# Designing a nanobody against motility protein B

The target is the OmpA-like domain of motility protein B from *Bacillus subtilis*.

Target sequence: SEGLLITIKDSIFFDSGKATIRKEDVPLAKEISNLLVINPPRNIIISGHTDNMPIKNSEFQSNWHLSVMRAVNFMGLLIENPKLDAKVFSAKGYGEYKPVASNKTAEGRSKNRRVEVLILPRG

Starting nanobody, numbered sequentially rather than by an antibody scheme: EVQLVESGGGLVQPGRSLTLSCAASGFSVSDAIMGWYRQAPGKQRELVAAIYYEILVLADSVKGRFTISRDNAKNSIYLQMNSLRPEDTALYYCAAKLRDSESFYWGQGTQVTVSS

A model of the two together, with the target as the first chain:
């Protein structure tokens, strides 16, 4: 069967430069987790993405670090759903190196700042 | 009462484009999970695209070709279908899942036929 791609703008869950998910947005992450309950289970990749603006804070050394941690933290919330099996999940970060829009405009950078949930095809 | 009315289907040649529209009444599209499903003859109904807040869902087979969008002022969603292929031939349904309901609401469907 074919795969599904869920695209989520970072601003839905994360403050600028942060990888922690805002407490008030946790219920939305739980709603998203229900979309991942698929029978039989399919492998799921969570990937983090940034724009090309350098991260400038004491918490993260690079956009790769930020993107990986955002993916990991988001995955952590999704797998709290007891109908999901953590064994099918993986998380990764691409930093700025997989853009979907031009980094030359504010609108394009906003589209690049995202988390993707890829539900892999079976067989 | 909840109603979903699809339009924009038709017969088109491969490689061409169509835009499907779904006008909703009885609820706000901004408050619901809105989606497009399709059913080809002899196949099960399958999700094509969905939108909820700023969250977008796309089937792999339509990525890069189809775009879902929402116009809150017109209380409508759209499916822009580019680079159409014969395998896109199906009855396309608008669907809504309201926050307070476990059930989906469905439109009557609009036929898209892509013939070479």
């Amino acid at each position: 069967s074919e795969g599904l791609l869920i695209t989520i703008k970072d601003s839905i869950f994360f403050d600028s430069g942060k990888a922690t998910i805002r407490k008030e947005d946790v219920p939305l992450a739980k709603e998203i987790s229900n979309l991942l309950v698929i029978n039989p289970p399919r492998n799921i990749i969570i990937s983090g993405h940034t724009d090309n603006m350098p991260i400038k804070n004491s918490e993260f050394q690079s956009n790769w670090h930020l993107s990986v941690m955002r993916a990991v933290n988001f995955m952590g919330l999704l797998i709290e759903n007891p109908k999901l099996d953590a064994k099918v999940f993986s998380a990764k970060g691409y930093g700025e190196y997989k853009p979907v829009a031009s980094n030359k405009t504010a609108e394009g950078r906003s589209k690049n700042r995202r988390v993707e949930v890829l539900i892999l095809p079976r067989g | 009462e909840v109603q979903l009315v699809e339009s924009g289907g038709g017969l088109v040649q491969p490689g061409r484009s169509l835009t499907l529209s779904c006008a909703a009444s009885g609820f706000s599209v901004s408050d619901a999970i809105m989606g497009w499903y399709r059913q080809a003859p002899g196949k099960q109904r399958e999700l094509v695209a969905a939108i909820y807040y700023e969250i977008l869902v796309l089937a792999d087979s339509v990525k890069g070709r189809f775009t879902i969008s929402r116009d809150n002022a017109k209380n409508s969603i759209y499916l822009q279908m580019n680079s159409l292929r014969p395998e896109d031939t199906a009855l396309y349904y608008c669907a809504a899942k309201l926050r307070d309901s476990e059930s989906f609401y469905w439109g009557q469907g609009t036929q898209v036929t892509v013939s070479s």

Every structure and outcome here comes from computation, with no affinity measured.

## CDR2 and the other binding loops

The starting binder has no reliable placement on the target, so the contacts of its CDR2 residues Tyr52 and Ile55 are unknown. Does Tyr52His+Ile55Leu strengthen or weaken the predicted complex?

It weakens it, and the starting design remains the incumbent, the best so far. The variant cannot be placed reliably either, leaving no structural explanation.

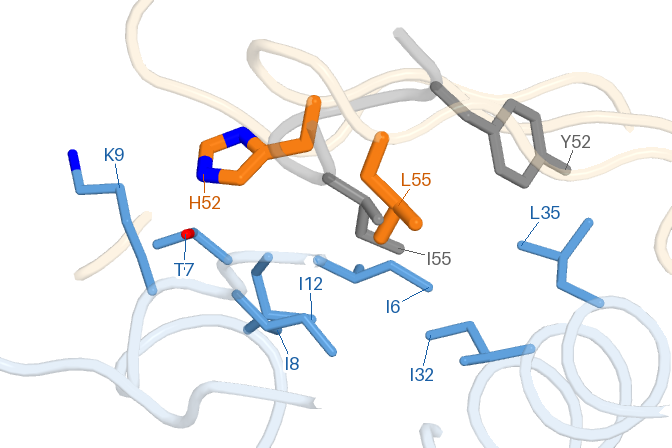
Tyr52His+Ile55Leu, with old side chains in gray, new ones in orange and target residues, including Ile8, Ile12 and Ile32, in blue. Only one of the repeated predictions is pictured each time, with dashes for its possible hydrogen bonds; the discussion ignores those that don't recur across predictions.

Binder Ser28 in CDR1 and Phe104 in CDR3 likewise have no known partners. Would the nanobody be expected to bind better or worse after Ser28Thr+Phe104Asp?

Better, and this design becomes the incumbent. The binder now has a defined position, with CDR2 against the target. Neither new residue makes a lasting contact, so the benefit is presumably indirect.

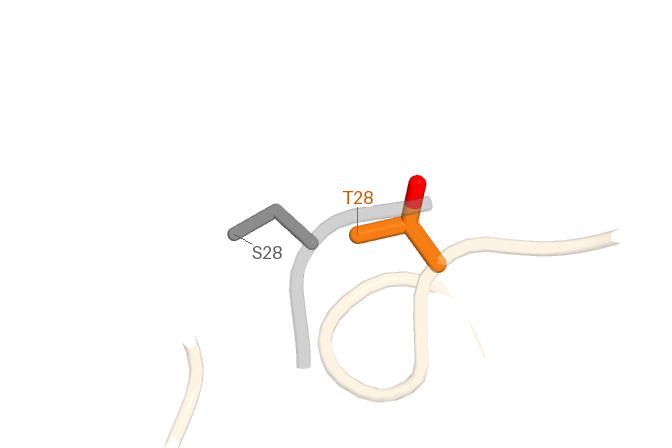
Ser28Thr, with no target residue near enough to draw.

In CDR2, Ile55 nestles among target Ile8, Leu28 and Ile32, and Val57 rests on target Ile6. CDR3's Leu98 has no regular partner. Does Ile55Val+Val57Ile+Leu98Pro damage the interface?

No, predicted binding holds about level, and the incumbent stays. Ile57 adds target Leu35, while the shorter Val55 gives up target Leu28. Hydrogen bonds also disappear between binder Tyr52 and target Glu31, and between the backbones of binder Asp60 and Ser61 and target Glu2. Gains and losses may cancel.

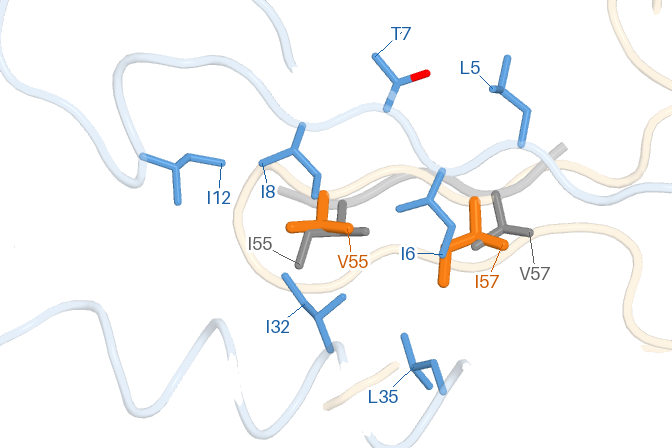
Ile55Val+Val57Ile beside target residues including Ile6, Ile8, Ile32 and Leu35.

Binder Tyr52 leans on target Glu31 and hydrogen-bonds to it, while binder Leu58 pairs backbone to backbone with target Leu5. Is the Tyr52Leu+Leu58Tyr variant a stronger or weaker binder than the incumbent?

Weaker, by prediction, so it is dropped. Tyr58 keeps the backbone bond, but Leu52 lacks a hydroxyl and only grazes target Leu28 and Glu31. Binder Tyr53 shifts from target Leu28 to Ile12, and binder Asp60 and Ser61 lose their backbone bonds to target Glu2. This wider disturbance may account for the decline.

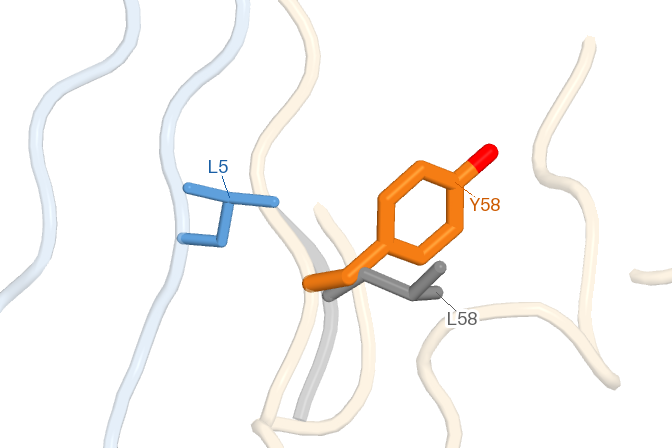
Leu58Tyr next to target Leu5.

Binder Val57 still sits against target Ile6, and binder Leu98 has no steady contact. Does Val57Ile+Leu98Pro strengthen or weaken the modelled complex?

It strengthens it, and both changes carry forward. Ile57 stays on target Ile6, where its extra carbon may improve the hydrophobic fit. Pro98 finds no partner but could stiffen CDR3, so either change may be responsible. The earlier design containing this pair differs only by Ile55Val and shows no gain, which favors isoleucine at binder position 55 in this setting.

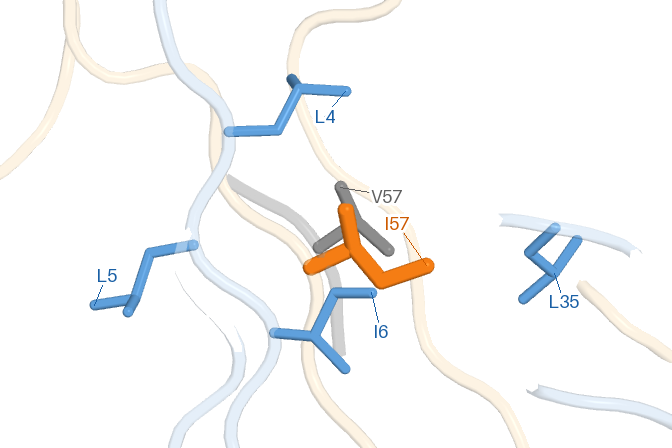
Val57Ile with target Leu4, Leu5, Ile6 and Leu35.

Binder Tyr52 now touches target Leu28 and hydrogen-bonds to target Glu31. Binder Leu58 remains paired with target Leu5, and CDR1's Val29 has no consistent contact. Would the nanobody bind better or worse after Val29Ser+Tyr52Leu+Leu58Tyr?

Better, the prediction says, making this the incumbent. Ser29 stays out of the interface, Leu52 brushes target Leu28 and Glu31, and Tyr58 preserves the backbone bond. The CDR2 pair that fared badly earlier now leaves the bonds to target Glu2 undisturbed. Ser29, or the inherited Ile57 and Pro98, may help accommodate it.

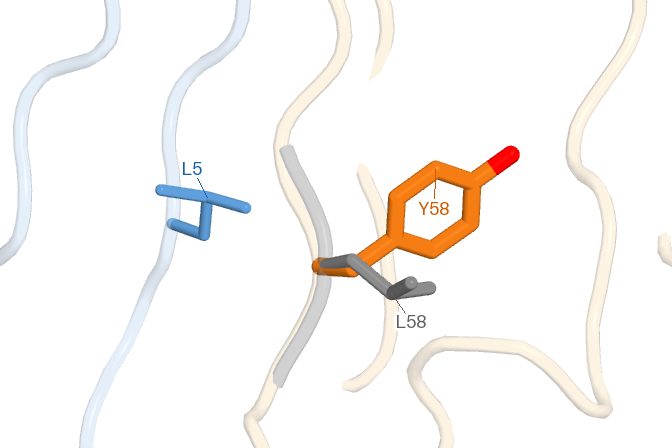
Leu58Tyr alongside target Leu5.

## The target's strand and neighboring helix

Binder Ile55 meets target Ile8 on a strand and target Leu28 and Ile32 on a helix, while binder Ile57 covers target Ile6. Does Ile55Glu+Ile57Met damage the interface?

Yes, predicted binding suffers badly, and the incumbent stands. The binder no longer docks convincingly. Burying a charged glutamate among hydrophobic side chains is costly and is the likeliest cause, although the flexible Met57 may contribute.

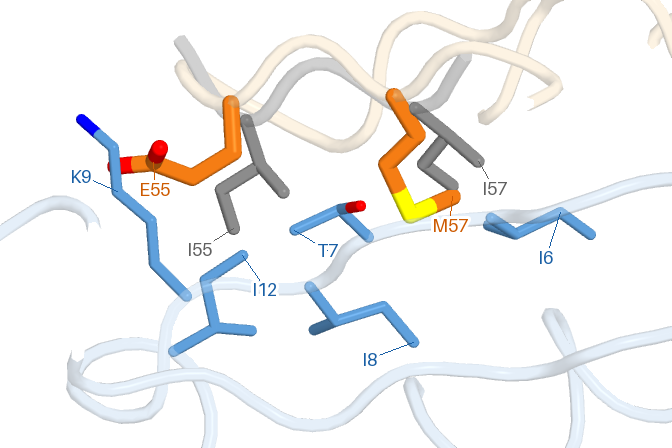
Ile55Glu+Ile57Met near target Ile6, Thr7, Ile8, Lys9 and Ile12, with the old binder overlaid on the new pose.

Binder Ile55 keeps those same hydrophobic neighbors, whereas Ser30 in CDR1 and Glu102 in CDR3 have no stable target contact. Is Ser30Pro+Ile55Val+Glu102Ser a stronger or weaker binder than the incumbent?

Neither: it is computed to be about on par and is not kept. Val55 holds target Ile8 and Ile32 but loses Leu28, and binder Leu52 settles against target Glu31. Pro30 and Ser102 remain unengaged. Valine probably suffices because it preserves isoleucine's branched, nonpolar character.

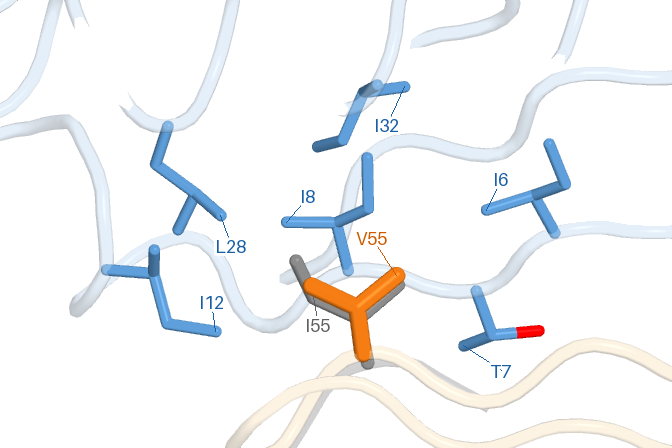
Ile55Val among target residues including Ile8, Leu28 and Ile32.

Binder Thr28 has no steady partner, Ile55 occupies its hydrophobic patch, and Tyr58 bonds through its backbone to target Leu5. Does Thr28Ser+Ile55Val+Tyr58His strengthen or weaken the predicted complex?

It does neither, so the incumbent remains. Val55 again loses target Leu28, His58 keeps the backbone bond, and Ser28 adds no contact. Binder Glu54 gains target Ile12, binder Asp60 replaces Ala59 against target Glu2, and binder Leu47 leaves target Leu4. Contacts seem to be traded without net benefit.

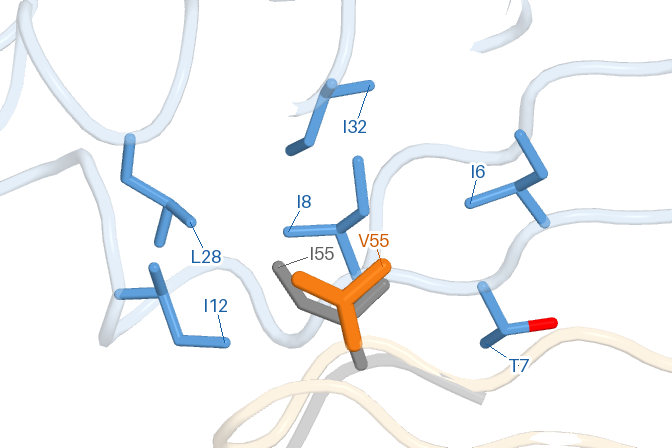
Ile55Val with target Ile6, Thr7, Ile8, Ile12, Leu28 and Ile32.

Binder Ile57 lies on target Ile6, while Asp31 in CDR1 and Asp104 in CDR3 lack persistent contacts. Would the nanobody bind better or worse after Asp31Thr+Ile57Val+Asp104Phe?

Far worse in the prediction, and the design is discarded. Val57 still meets target Ile6, and Thr31 and Phe104 stay unengaged. Elsewhere, binder Ile55 loses target Ile8, and backbone bonds break from binder Leu56 to target Thr7 and from binder Asp60 to target Glu2. Binder Ile33 and Leu52 gain target Glu31, and binder Arg38 forms a salt bridge with target Glu2, apparently without compensating. Disturbed strand pairing is a plausible cause, but no single change can be blamed.

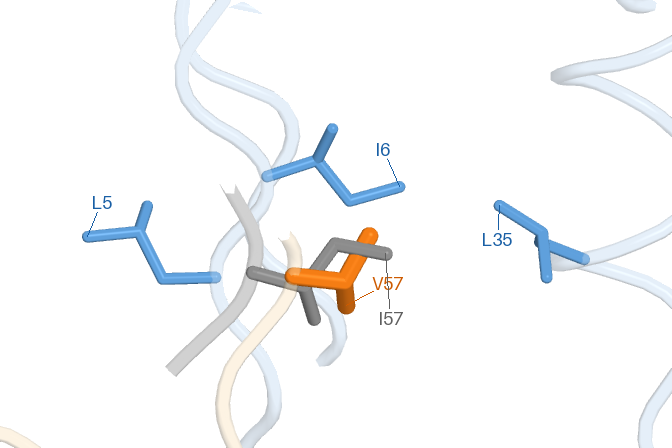
Ile57Val beside target Leu5, Ile6 and Leu35.

Binder Leu52 only skims target Leu28 and Glu31, and binder Leu56 shares a backbone hydrogen bond with target Thr7. Does Leu52Met+Leu56Ser harm the interface?

Yes, modelled binding falls sharply, leaving the incumbent in place. Met52 reaches target Leu35, Ser56 keeps the backbone bond, and binder Tyr53 gains a hydrogen bond to target Glu31, while binder Ala59 leaves target Glu2. These contacts hardly explain so large a fall. Serine may support the strand less well, or methionine may shift the loop.

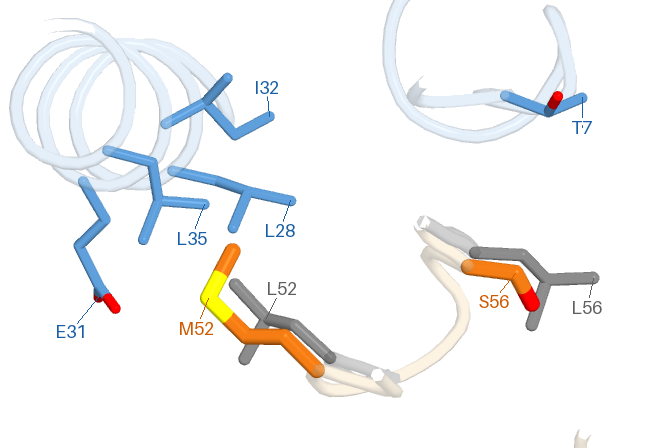
Leu52Met+Leu56Ser with target Thr7, Leu28, Glu31, Ile32 and Leu35.

## The rim and the paired backbone

CDR1's Ile33 lightly touches target Leu35, and CDR3's Arg99 and Asp100 have no regular partners. Does Ile33Leu+Arg99Ser+Asp100Gly strengthen or weaken the computed complex?

It strengthens it, giving a new incumbent. Leu33 touches target Leu35 just as lightly, and Ser99 and Gly100 add no lasting contact. The contacts offer no explanation, though removing these charges might alter how CDR3 settles.

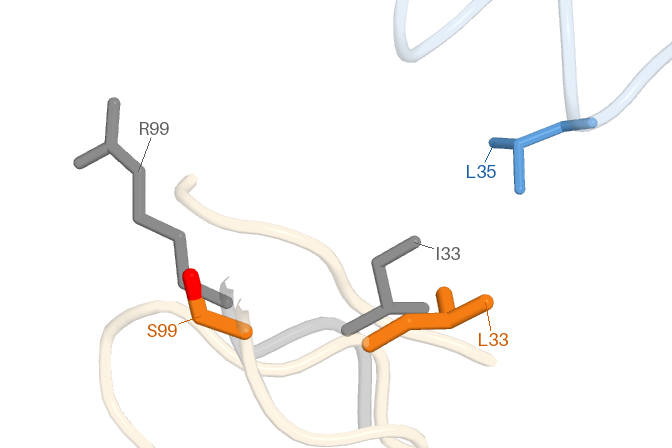
Ile33Leu+Arg99Ser with target Leu35.

Binder Tyr58 engages target Leu5 through its main chain. Would the nanobody be expected to bind better or worse after Tyr58His?

Slightly better, and the change is kept. Because it comes alone, the small gain belongs to histidine. The backbone bond persists, as it does with leucine or tyrosine here, so it cannot explain the difference. The smaller polar ring may simply fit a little more comfortably.

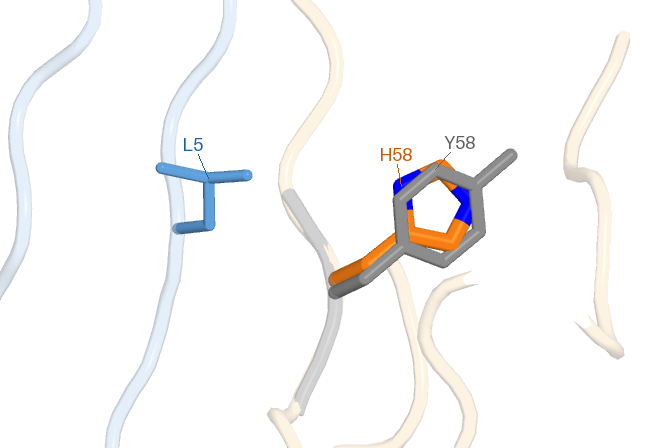
Tyr58His beside target Leu5.

Ser30 in CDR1 and Lys97 and Ser101 in CDR3 all lack steady target contacts. Is Ser30Glu+Lys97Arg+Ser101Glu a stronger or weaker binder than the incumbent?

Weaker, as modelled, and it is set aside. None of the new residues engages the target. Binder Glu54 gains a salt bridge with target Lys9, and binder Asp60 takes over from Ala59 against target Glu2. The cause is unclear from these contacts, though added negative charge could act indirectly.

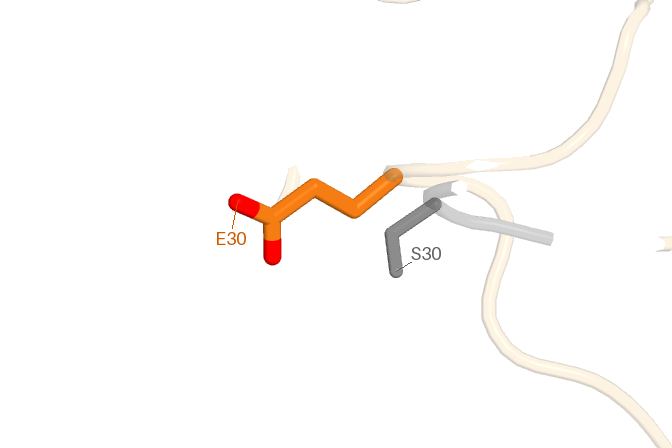
Ser30Glu, with no target residue close enough to show.

Binder Asp31 has no fixed partner, Ile55 contacts target Ile8, Leu28 and Ile32, and binder His58 pairs with the backbone of target Leu5. Does Asp31Ile+Ile55Val+His58Tyr damage the interface?

No, binding is expected to stay similar, and the incumbent is retained. Val55 keeps only target Ile8, Tyr58 maintains the pairing, and Ile31 finds no partner. Binder Leu52 and Tyr53 close in on target Glu31, with Tyr53 hydrogen-bonding to it, which may offset the lost packing.

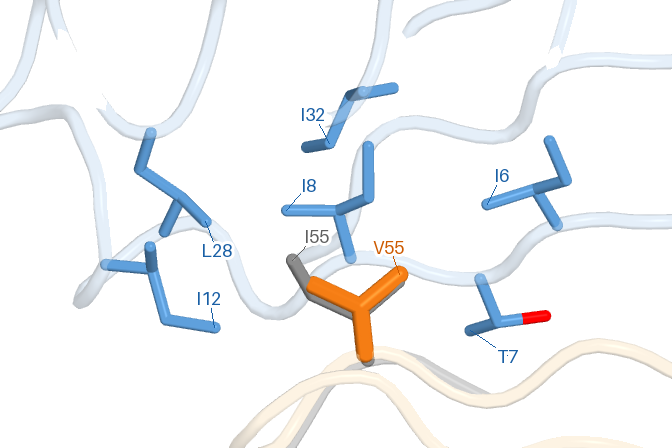
Ile55Val shown with target residues including Ile8, Leu28 and Ile32.

## The whole interface

The best design is the incumbent produced by Tyr58His, predicted to bind far better than the start. Altogether it carries Ser28Thr+Val29Ser+Ile33Leu+Tyr52Leu+Val57Ile+Leu58His+Leu98Pro+Arg99Ser+Asp100Gly+Phe104Asp.

Final sequence: EVQLVESGGGLVQPGRSLTLSCAASGFTSSDALMGWYRQAPGKQRELVAAILYEILIHADSVKGRFTISRDNAKNSIYLQMNSLRPEDTALYYCAAKPSGSESDYWGQGTQVTVSS

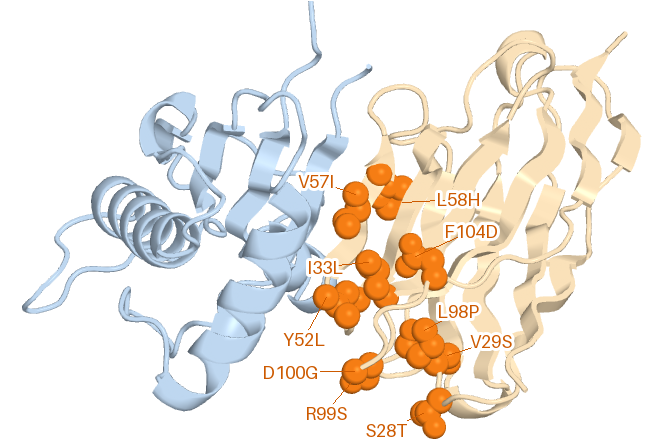
The final complex, with the target pale blue, the binder pale orange and side chains that differ from the start as orange spheres.

The predictions favor a binder that lays CDR2 along the target's strand, pairing the backbones of binder positions 56 and 58 with target Thr7 and Leu5. Position 58 accepts several side chains, with histidine slightly ahead of tyrosine, while leucine is the safer choice at 56. Branched hydrophobic residues suit position 55, facing target Ile8, Leu28 and Ile32, and position 57, facing target Ile6. The best design has isoleucine at both, though valine is often tolerated at 55.

Around this core, binder Tyr53 covers target Leu28, and framework Leu47 and Lys63 lie against target Leu4 and Leu5. Binder Ala59, Asp60 and Ser61 hold the target's Glu2 and Gly3 through close packing and hydrogen bonds. A hydrogen bond from binder position 52 is dispensable, and CDR1 and CDR3 appear to matter indirectly.

The predictions argue against charge in the hydrophobic patch, the Leu52Met+Leu56Ser combination, and changes that loosen the backbone pairing, even when a new salt bridge comes in exchange.